# Nanobody mutations at the surface of a Sporosarcina SRPBCC protein

The target is an SRPBCC domain-containing protein from Sporosarcina, and the sequence used may represent only one domain. Its binding site combines aromatic and aliphatic side chains from helices and strands with more polar loops. Every structure and outcome described here is computed rather than measured.

Target sequence: MKTNSKSILIKKDLETVWNAIANDEVFSIWYAPGSKWNIPIFKAGEQATFTLMPSSYNDLKKEESMTMKFTIKEVVQNQKISYYWDSNQILFSIELSSEPDGTRVEFNQEGFAYSLANLNAYLENQELPYS

Starting nanobody (VHH): EVQLVESGGGLVRAGGSLRLSCAASLRIEDLYGLSVGWFRQDPGKEREFVAAIEAIGGGESYPDSVKGRFTISKDNARNAVYLQMNNLKPEDTAVYYCAVLDFLGRRKDSALYWGQGTQVTVSS

Folding the sequences together gives this model.
């Protein structure tokens, strides 16, 4: 299988990067601009909801939206969040680790390269490349 | 974890037809919010989107290079997705991969799961 990037190195400290993940308003900005995470409590067992809106990156029609429900499995401050999709139990996780030049952010699956690039651009105060 | 197994590839002369199959380890209808699709790849090149079908809504997508020649379909009873390829051309020669596409970028080579691939060779 051709490997897509699952991670990106961001030249910011762990806490700065973590605060862009563990805040659903900020998470919504970079993850899929125009779509919205609602995560009232970042704690294991709590519900997370993602509402996908139409964009150039999906085939939703102008007046459509798609709401997906997730259950948070684990939250480790400055280190990890994981959640599973309620309908099919697919697990997603985002892990942080320190490196000499910054913080590595890694999803457990391929398919998030655009979101990772947006996160880096957001934290560097740059225009999002995939909005 | 979702597993995808392709079959139906082979050698065919230009103008011919092939039907690719993709068997999924989860029921297609359990992939709410996702699409199942096909990509293809020549050696040394990036994967190219070929077709996708919404798992629940059944909406189909194709690039111009295959529109009108290729048709994607699903069969929930057999837990499979098919790619019917008609009027094949030498430039359709590639390894064809089945994929489950994420809800963020189903046209940008950002699939969540990939199959092993099946070779299609179109001779002139």
């Amino acid at each position: 299988m051709k490997t897509n990037s699952k991670s990106i190195l961001i030249k910011k400290d762990l806490e700065t990067v973590w605060n862009a993940i563990a805040n659903d308003e900020v998470f919504s900005i970079w993850y899929a601009p125009g779509s919205k995470w609602n995560i009232p409590i970042f704690k294991a067992g709590e519900q997370a909801t993602f509402t996908l809106m139409p964009s150039s990156y999906n085939d939703l029609k102008k007046e459509e939206s798609m709401t997906m429900k997730f259950t948070i499995k684990e939250v480790v401050q400055n280190q990890k969040i994981s959640y599973y999709w309620d309908s099919n139990q697919i697990l997603f996780s985002i892990e942080l680790s320190s490196e000499p030049d910054g913080t590595r952010v890694e999803f457990n699956q391929e398919g998030f390269a655009y979101s990772l690039a947006n996160l880096n651009a957001y934290l560097e105060n740059q225009e999002l490349p995939y909005s | 974890e979702v597993q995808l197994v392709e079959s139906g590839g082979g050698l065919v002369r230009a103008g011919g037809s092939l039907r690719l199959s993709c068997a999924a380890s989860l029921r297609i209808e359990d992939l709410y919010g996702l699409s199942v699709g096909w990509f293809r790849q020549d050696p040394g090149k990036e994967r190219e989107f070929v077709a996708a079908i919404e798992a629940i809504g059944g909406g189909e997508s194709y690039p111009d290079s295959v529109k009108g020649r290729f048709t994607i379909s699903k069969d929930n009873a057999r837990n499979a997705v098919y790619l019917q390829m008609n009027n094949l051309k030498p430039e359709d020669t590639a390894v064809y991969y089945c994929a489950v596409l994420d809800f963020l970028g189903r046209r940008k080579d950002s699939a969540l799961y990939w199959g092993q691939g099946t070779q299609v060779t179109v001779s002139s």

Numbering is sequential along each chain and follows no antibody scheme. All mutations are in the nanobody, and target residues are labelled as such. Each candidate is built on and compared with the baseline, the best design up to that point.

## CDR1 and the centre of CDR3

The first candidate carries G33R, replacing a CDR1 glycine that just grazes target M66. The modelled interaction gets much weaker, and no reliable pose emerges. A long, charged side chain may not fit beside this nonpolar surface.

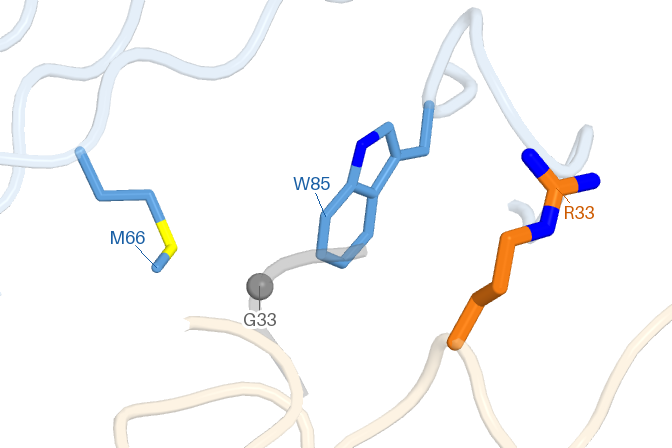
G33R is overlaid on the earlier pose near target M66 and W85, with the old side chain gray, the new one orange and target residues blue. In every panel, a dashed line is a polar contact in that particular model; the text follows the consensus of the predictions, so the two can differ.

L104I+D109Y alters CDR3, where L104 packs against target Y31, F50 and F112 and D109 makes a backbone hydrogen bond to target N4. The result is a weaker modelled interaction with an uncertain pose. Isoleucine branches closer to the backbone and might fit the aromatic cluster poorly, but the bulky tyrosine could equally be responsible.

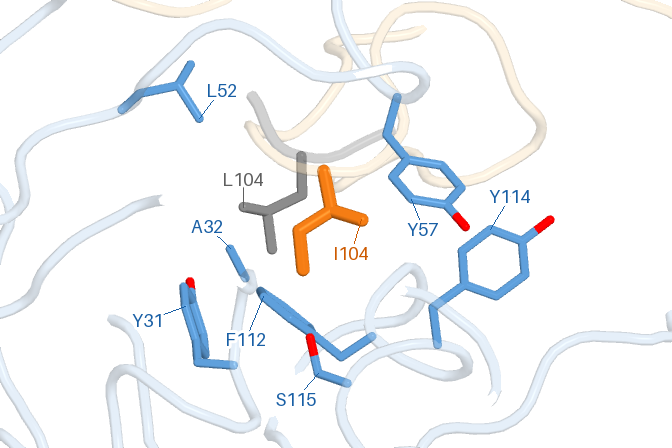
L104I is shown with target Y31, A32, L52, Y57, F112, Y114 and S115.

In F103I+K108W, also in CDR3, the phenylalanine being replaced lies against target Y31, F50, M68 and W85, while K108 has no lasting contact. The modelled interaction weakens sharply, leaving no dependable pose. Losing a ring from this hydrophobic pocket is a plausible cause, although the tryptophan's effect cannot be separated.

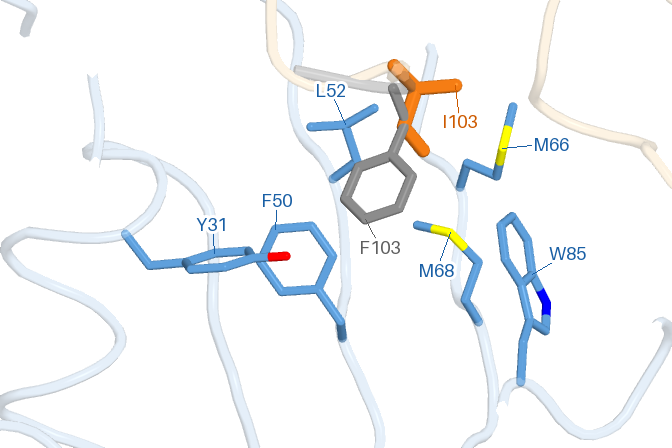
F103I is shown among target Y31, F50, L52, M66, M68 and W85.

## The target loop around D59

G57N+R106K combines a CDR2 glycine lacking steady contacts with a CDR3 arginine that forms a salt bridge to target D59 and a backbone-to-backbone hydrogen bond with target Y57. The modelled interaction gets stronger, and this candidate becomes the baseline. K106 keeps both interactions, and N57 brushes target L60 and E64. The pose shifts: binder E54 now packs on target D59, and L104 trades target Y31 and F112 for target A32. Better seating against the loop may explain the gain, which belongs to the pair.

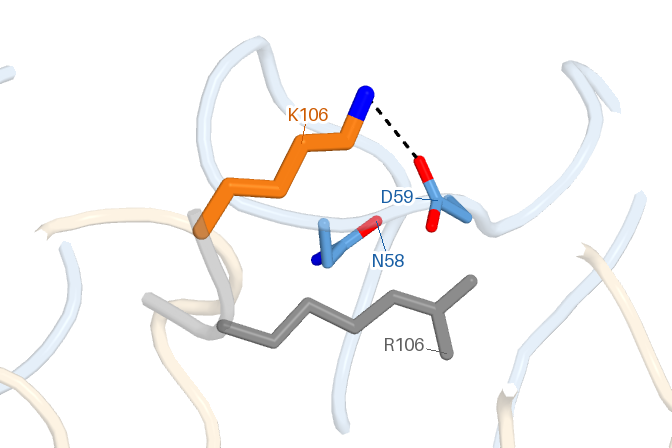
R106K is shown beside target N58 and D59.

L34F+K106L replaces a CDR1 leucine resting on target W85 and the lysine paired with target D59. Here the modelled interaction is far weaker, and the nanobody cannot be placed with confidence. Leucine cannot form the salt bridge, a likely cost, though neither mutation is tested alone.

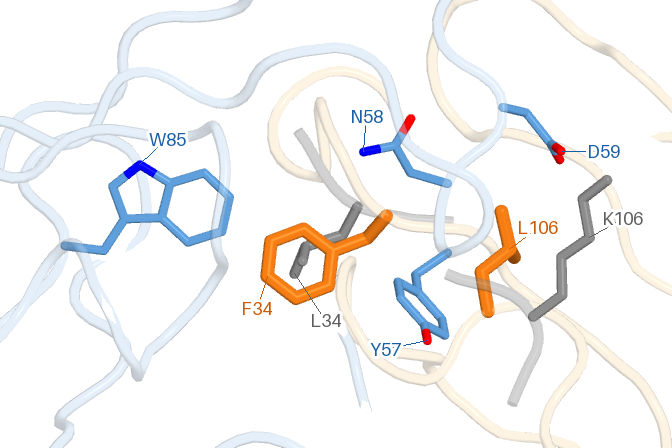
K106L and L34F are shown with target Y57, N58, D59 and W85.

## The target strands and the base of CDR3

L34K+A111V again changes the leucine on target W85, along with a CDR3 alanine that lightly touches target E110 and G111. A large weakening of the modelled interaction follows, with no trustworthy pose. Burying a charge against tryptophan may be costly, and valine could also crowd the target backbone.

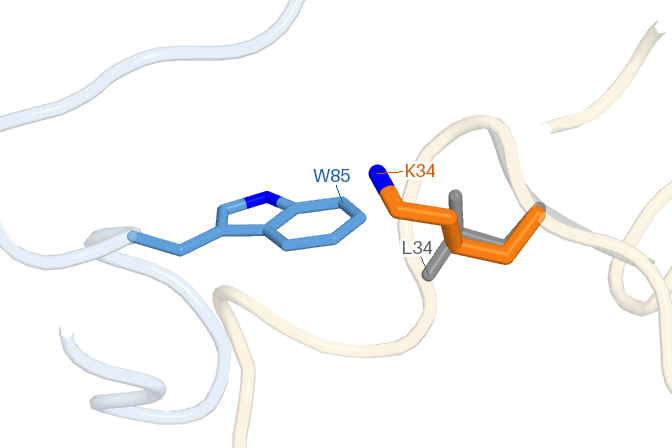
L34K is overlaid on the earlier pose beside target W85.

Y113K removes a CDR3 ring that packs on target I90. This single mutation makes the modelled interaction much weaker and the pose unreliable. A flexible, charged lysine is probably a poor substitute for a flat ring against isoleucine.

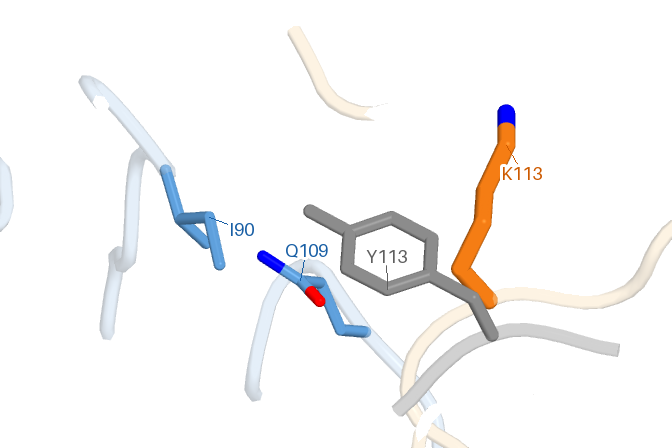
Y113K is shown near target I90 and Q109.

## CDR2 and the flanks of CDR3

G59P affects a CDR2 glycine in marginal contact with target D59. The modelled interaction is essentially unchanged, so the baseline stays. Proline makes no steady contact, F103 gains packing on target L52, and binder E54 loses its packing on target D59. The position appears peripheral enough to tolerate a rigid residue.

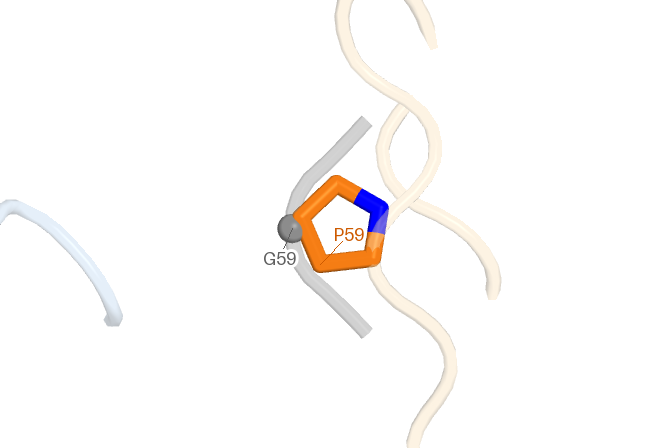
G59P is shown with no target residue close enough to draw.

L112S+Y113F changes adjacent CDR3 residues, with L112 lying on target F92 and F112 and Y113 on target I90. The modelled interaction becomes much weaker, and no convincing pose remains. Small, polar serine would leave the phenylalanines poorly covered, and loss of the tyrosine hydroxyl may also matter.

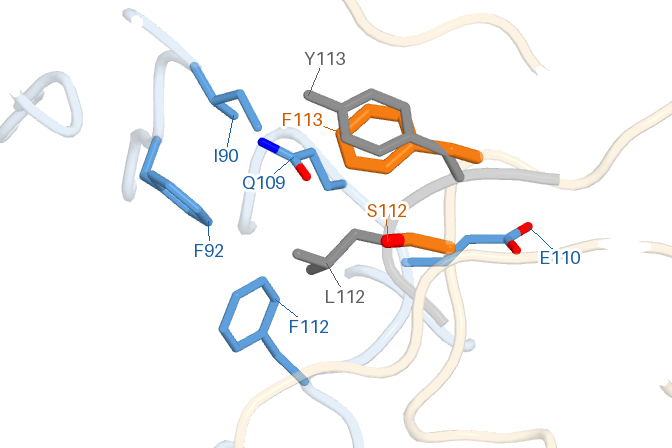
L112S and Y113F are shown with target I90, F92, Q109, E110 and F112.

I56F+D102N involves two light contacts: I56 in CDR2 with target M66, and D102 in CDR3 with target G111 and F112. The modelled interaction strengthens, and both mutations enter the baseline. F56 packs on target M66, N102 hydrogen-bonds to the backbone of target G111, and F103 reaches target L52. Meanwhile, framework V2 leaves target I90, and K106 loses its backbone bond with target Y57. A ring suits methionine, and an amide can donate a hydrogen bond where aspartate cannot, so either mutation could contribute.

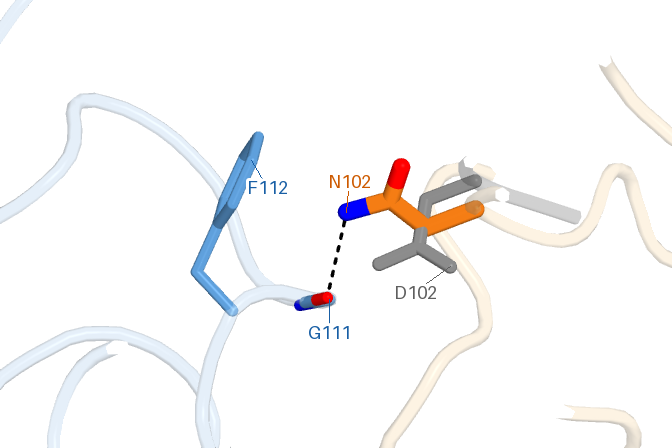
D102N is shown next to target G111 and F112.

## CDR1 and the target surface around W85

L26P+Y32F falls within CDR1, where L26 skims target N88 and I90 and Y32 packs on target M66 and M68. The modelled interaction gets weaker. Neither new residue holds a steady contact, and the pose shifts. N102 and F103 gain packing, but D30 loses its backbone hydrogen bonds to target S87 and N88, and binder N57 its bond to target E64. Proline may reshape CDR1, although the missing hydroxyl is not excluded as a cause.

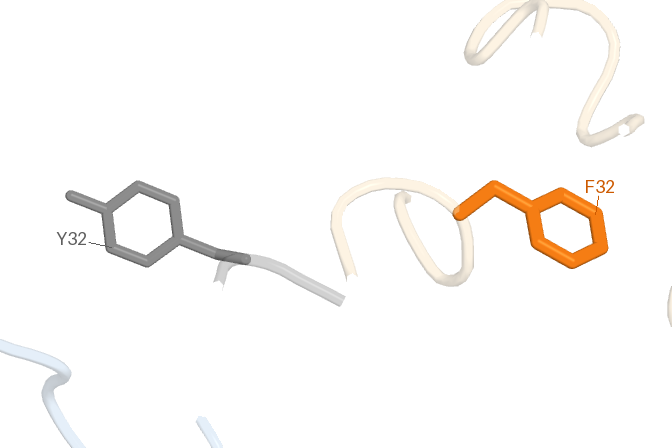
Y32F is shown with the old binder overlaid on the new pose and no target residue near enough to draw.

L34F+R107N revisits the leucine on target W85 and replaces a CDR3 arginine that, in this baseline, packs on and hydrogen-bonds to target Y114. A stronger modelled interaction results, and the pair is carried forward. F34 spans target M68, W85 and F92, while N107 keeps the packing on target Y114. L104 moves from target Y114 to F112, and L112 gains target F92 and Q109. The larger ring plausibly fills hydrophobic space. The earlier weakening with L34F may therefore reflect K106L or the different baseline.

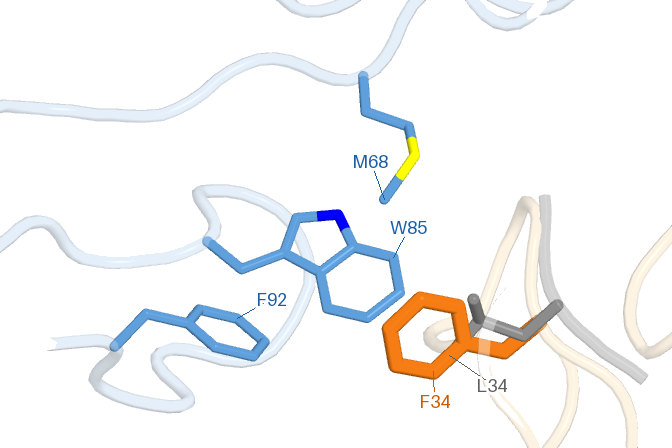
L34F is shown against target M68, W85 and F92.

Y32L changes only the CDR1 tyrosine, which at this stage packs on target M66. The modelled interaction gets stronger, making this the baseline. L32 contacts target M66, M68 and W85, while L31 gives up target W85 and F34 gives up target M68. Elsewhere, binder E54 packs on target N58, and binder N57 and K106 hydrogen-bond to the backbone of target D59 and Y57, respectively. Compact, branched leucine seems to fit this patch better than a ring.

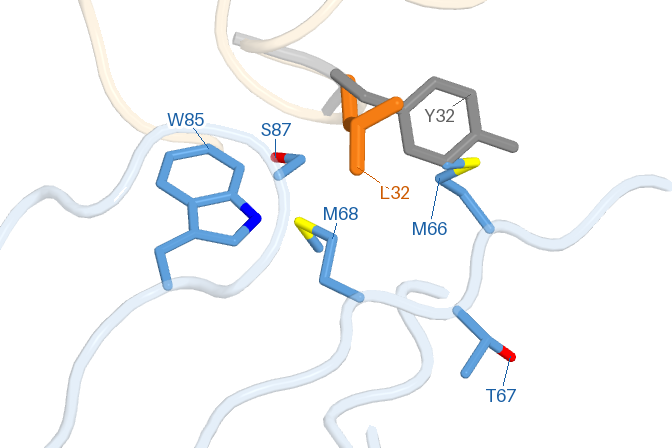
Y32L is shown with target M66, T67, M68, W85 and S87.

L31A+D109S shortens a CDR1 leucine that lightly touches target W85, N88 and I90 and a CDR3 aspartate now packed on target Y114. The modelled interaction weakens. A31 still grazes target W85 and N88, and S109 stays on target Y114. However, L32 loses target M68 and W85, and L104 shifts from target F112 to Y114. The original residues may support their neighbours' packing, though their separate roles are unresolved.

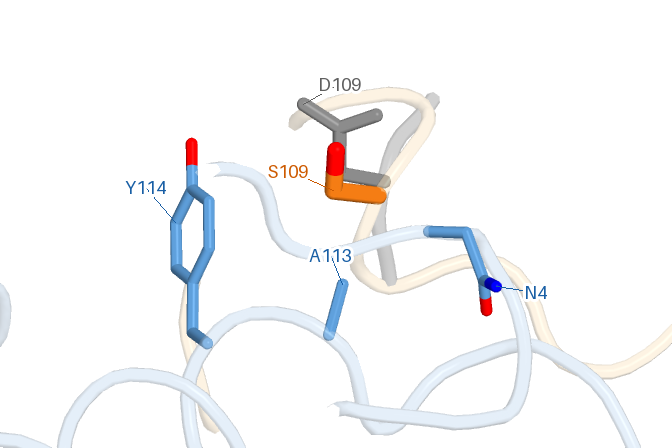
D109S is shown near target N4, A113 and Y114.

L26Y+D30H enlarges two CDR1 residues: L26 skims target N88 and I90, while D30 packs on target S87 and makes backbone hydrogen bonds to target S87 and N88. The modelled interaction is much weaker. H30 keeps those bonds, and Y26 and G105 add bonds to the backbone of target N88 and Y57, respectively. Yet L32 loses target M68 and W85, and binder E54 loses target N58. Lost packing may outweigh the added bonds, but the contacts do not fully explain so large a drop.

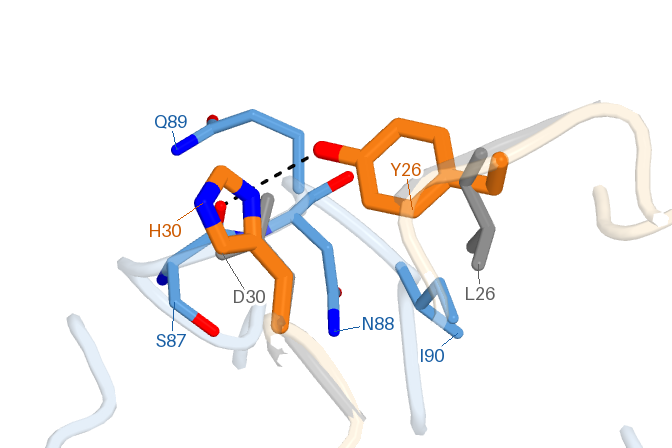
D30H and L26Y are shown with target S87, N88, Q89 and I90.

## The whole complex

The best design carries Y32L+L34F+I56F+G57N+D102N+R106K+R107N. Its modelled interaction is much stronger than that of the starting nanobody, and its interface is predicted with confidence.

Final sequence: EVQLVESGGGLVRAGGSLRLSCAASLRIEDLLGFSVGWFRQDPGKEREFVAAIEAFNGGESYPDSVKGRFTISKDNARNAVYLQMNNLKPEDTAVYYCAVLNFLGKNKDSALYWGQGTQVTVSS

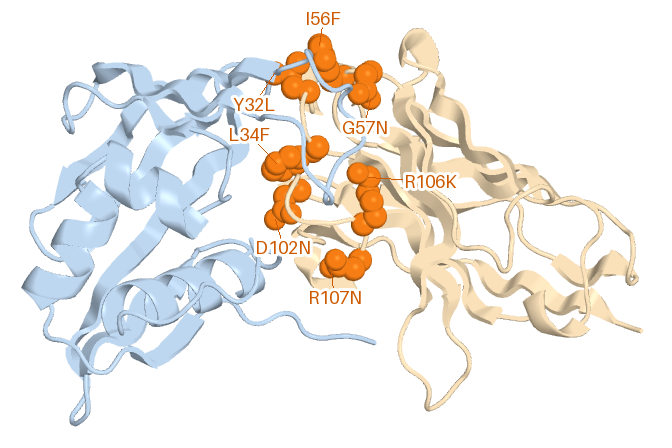
The final complex is shown with the target pale blue, the binder pale orange and side chains differing from the start as orange spheres.

## What the target asks of a binder

The predictions favor a broad hydrophobic core. Binder L32, F34 and F56 together cover target M66, M68, W85 and F92. F103 sits against target Y31, A32, F50, L52 and M68, while L104 and L112 flank target F112. Shape appears to matter alongside hydrophobicity: leucine is preferred to tyrosine at binder position 32, whereas the favored designs have rings at 34, 56 and 103.

Around this core, the predictions favor a positive charge at binder position 106 for target D59, amides at 57 and 102 for backbone hydrogen bonds, and D30 beside target S87 and N88. Binder Y113, which ends up hydrogen-bonded to target Q109, is best retained.

The models argue against arginine at binder position 33 and lysine at 113. With less certainty, because these mutations come in pairs, they also disfavor charge at 34, smaller side chains at 103 or 112, a neutral residue at 106, and extra hydrogen bonds gained at the expense of core packing.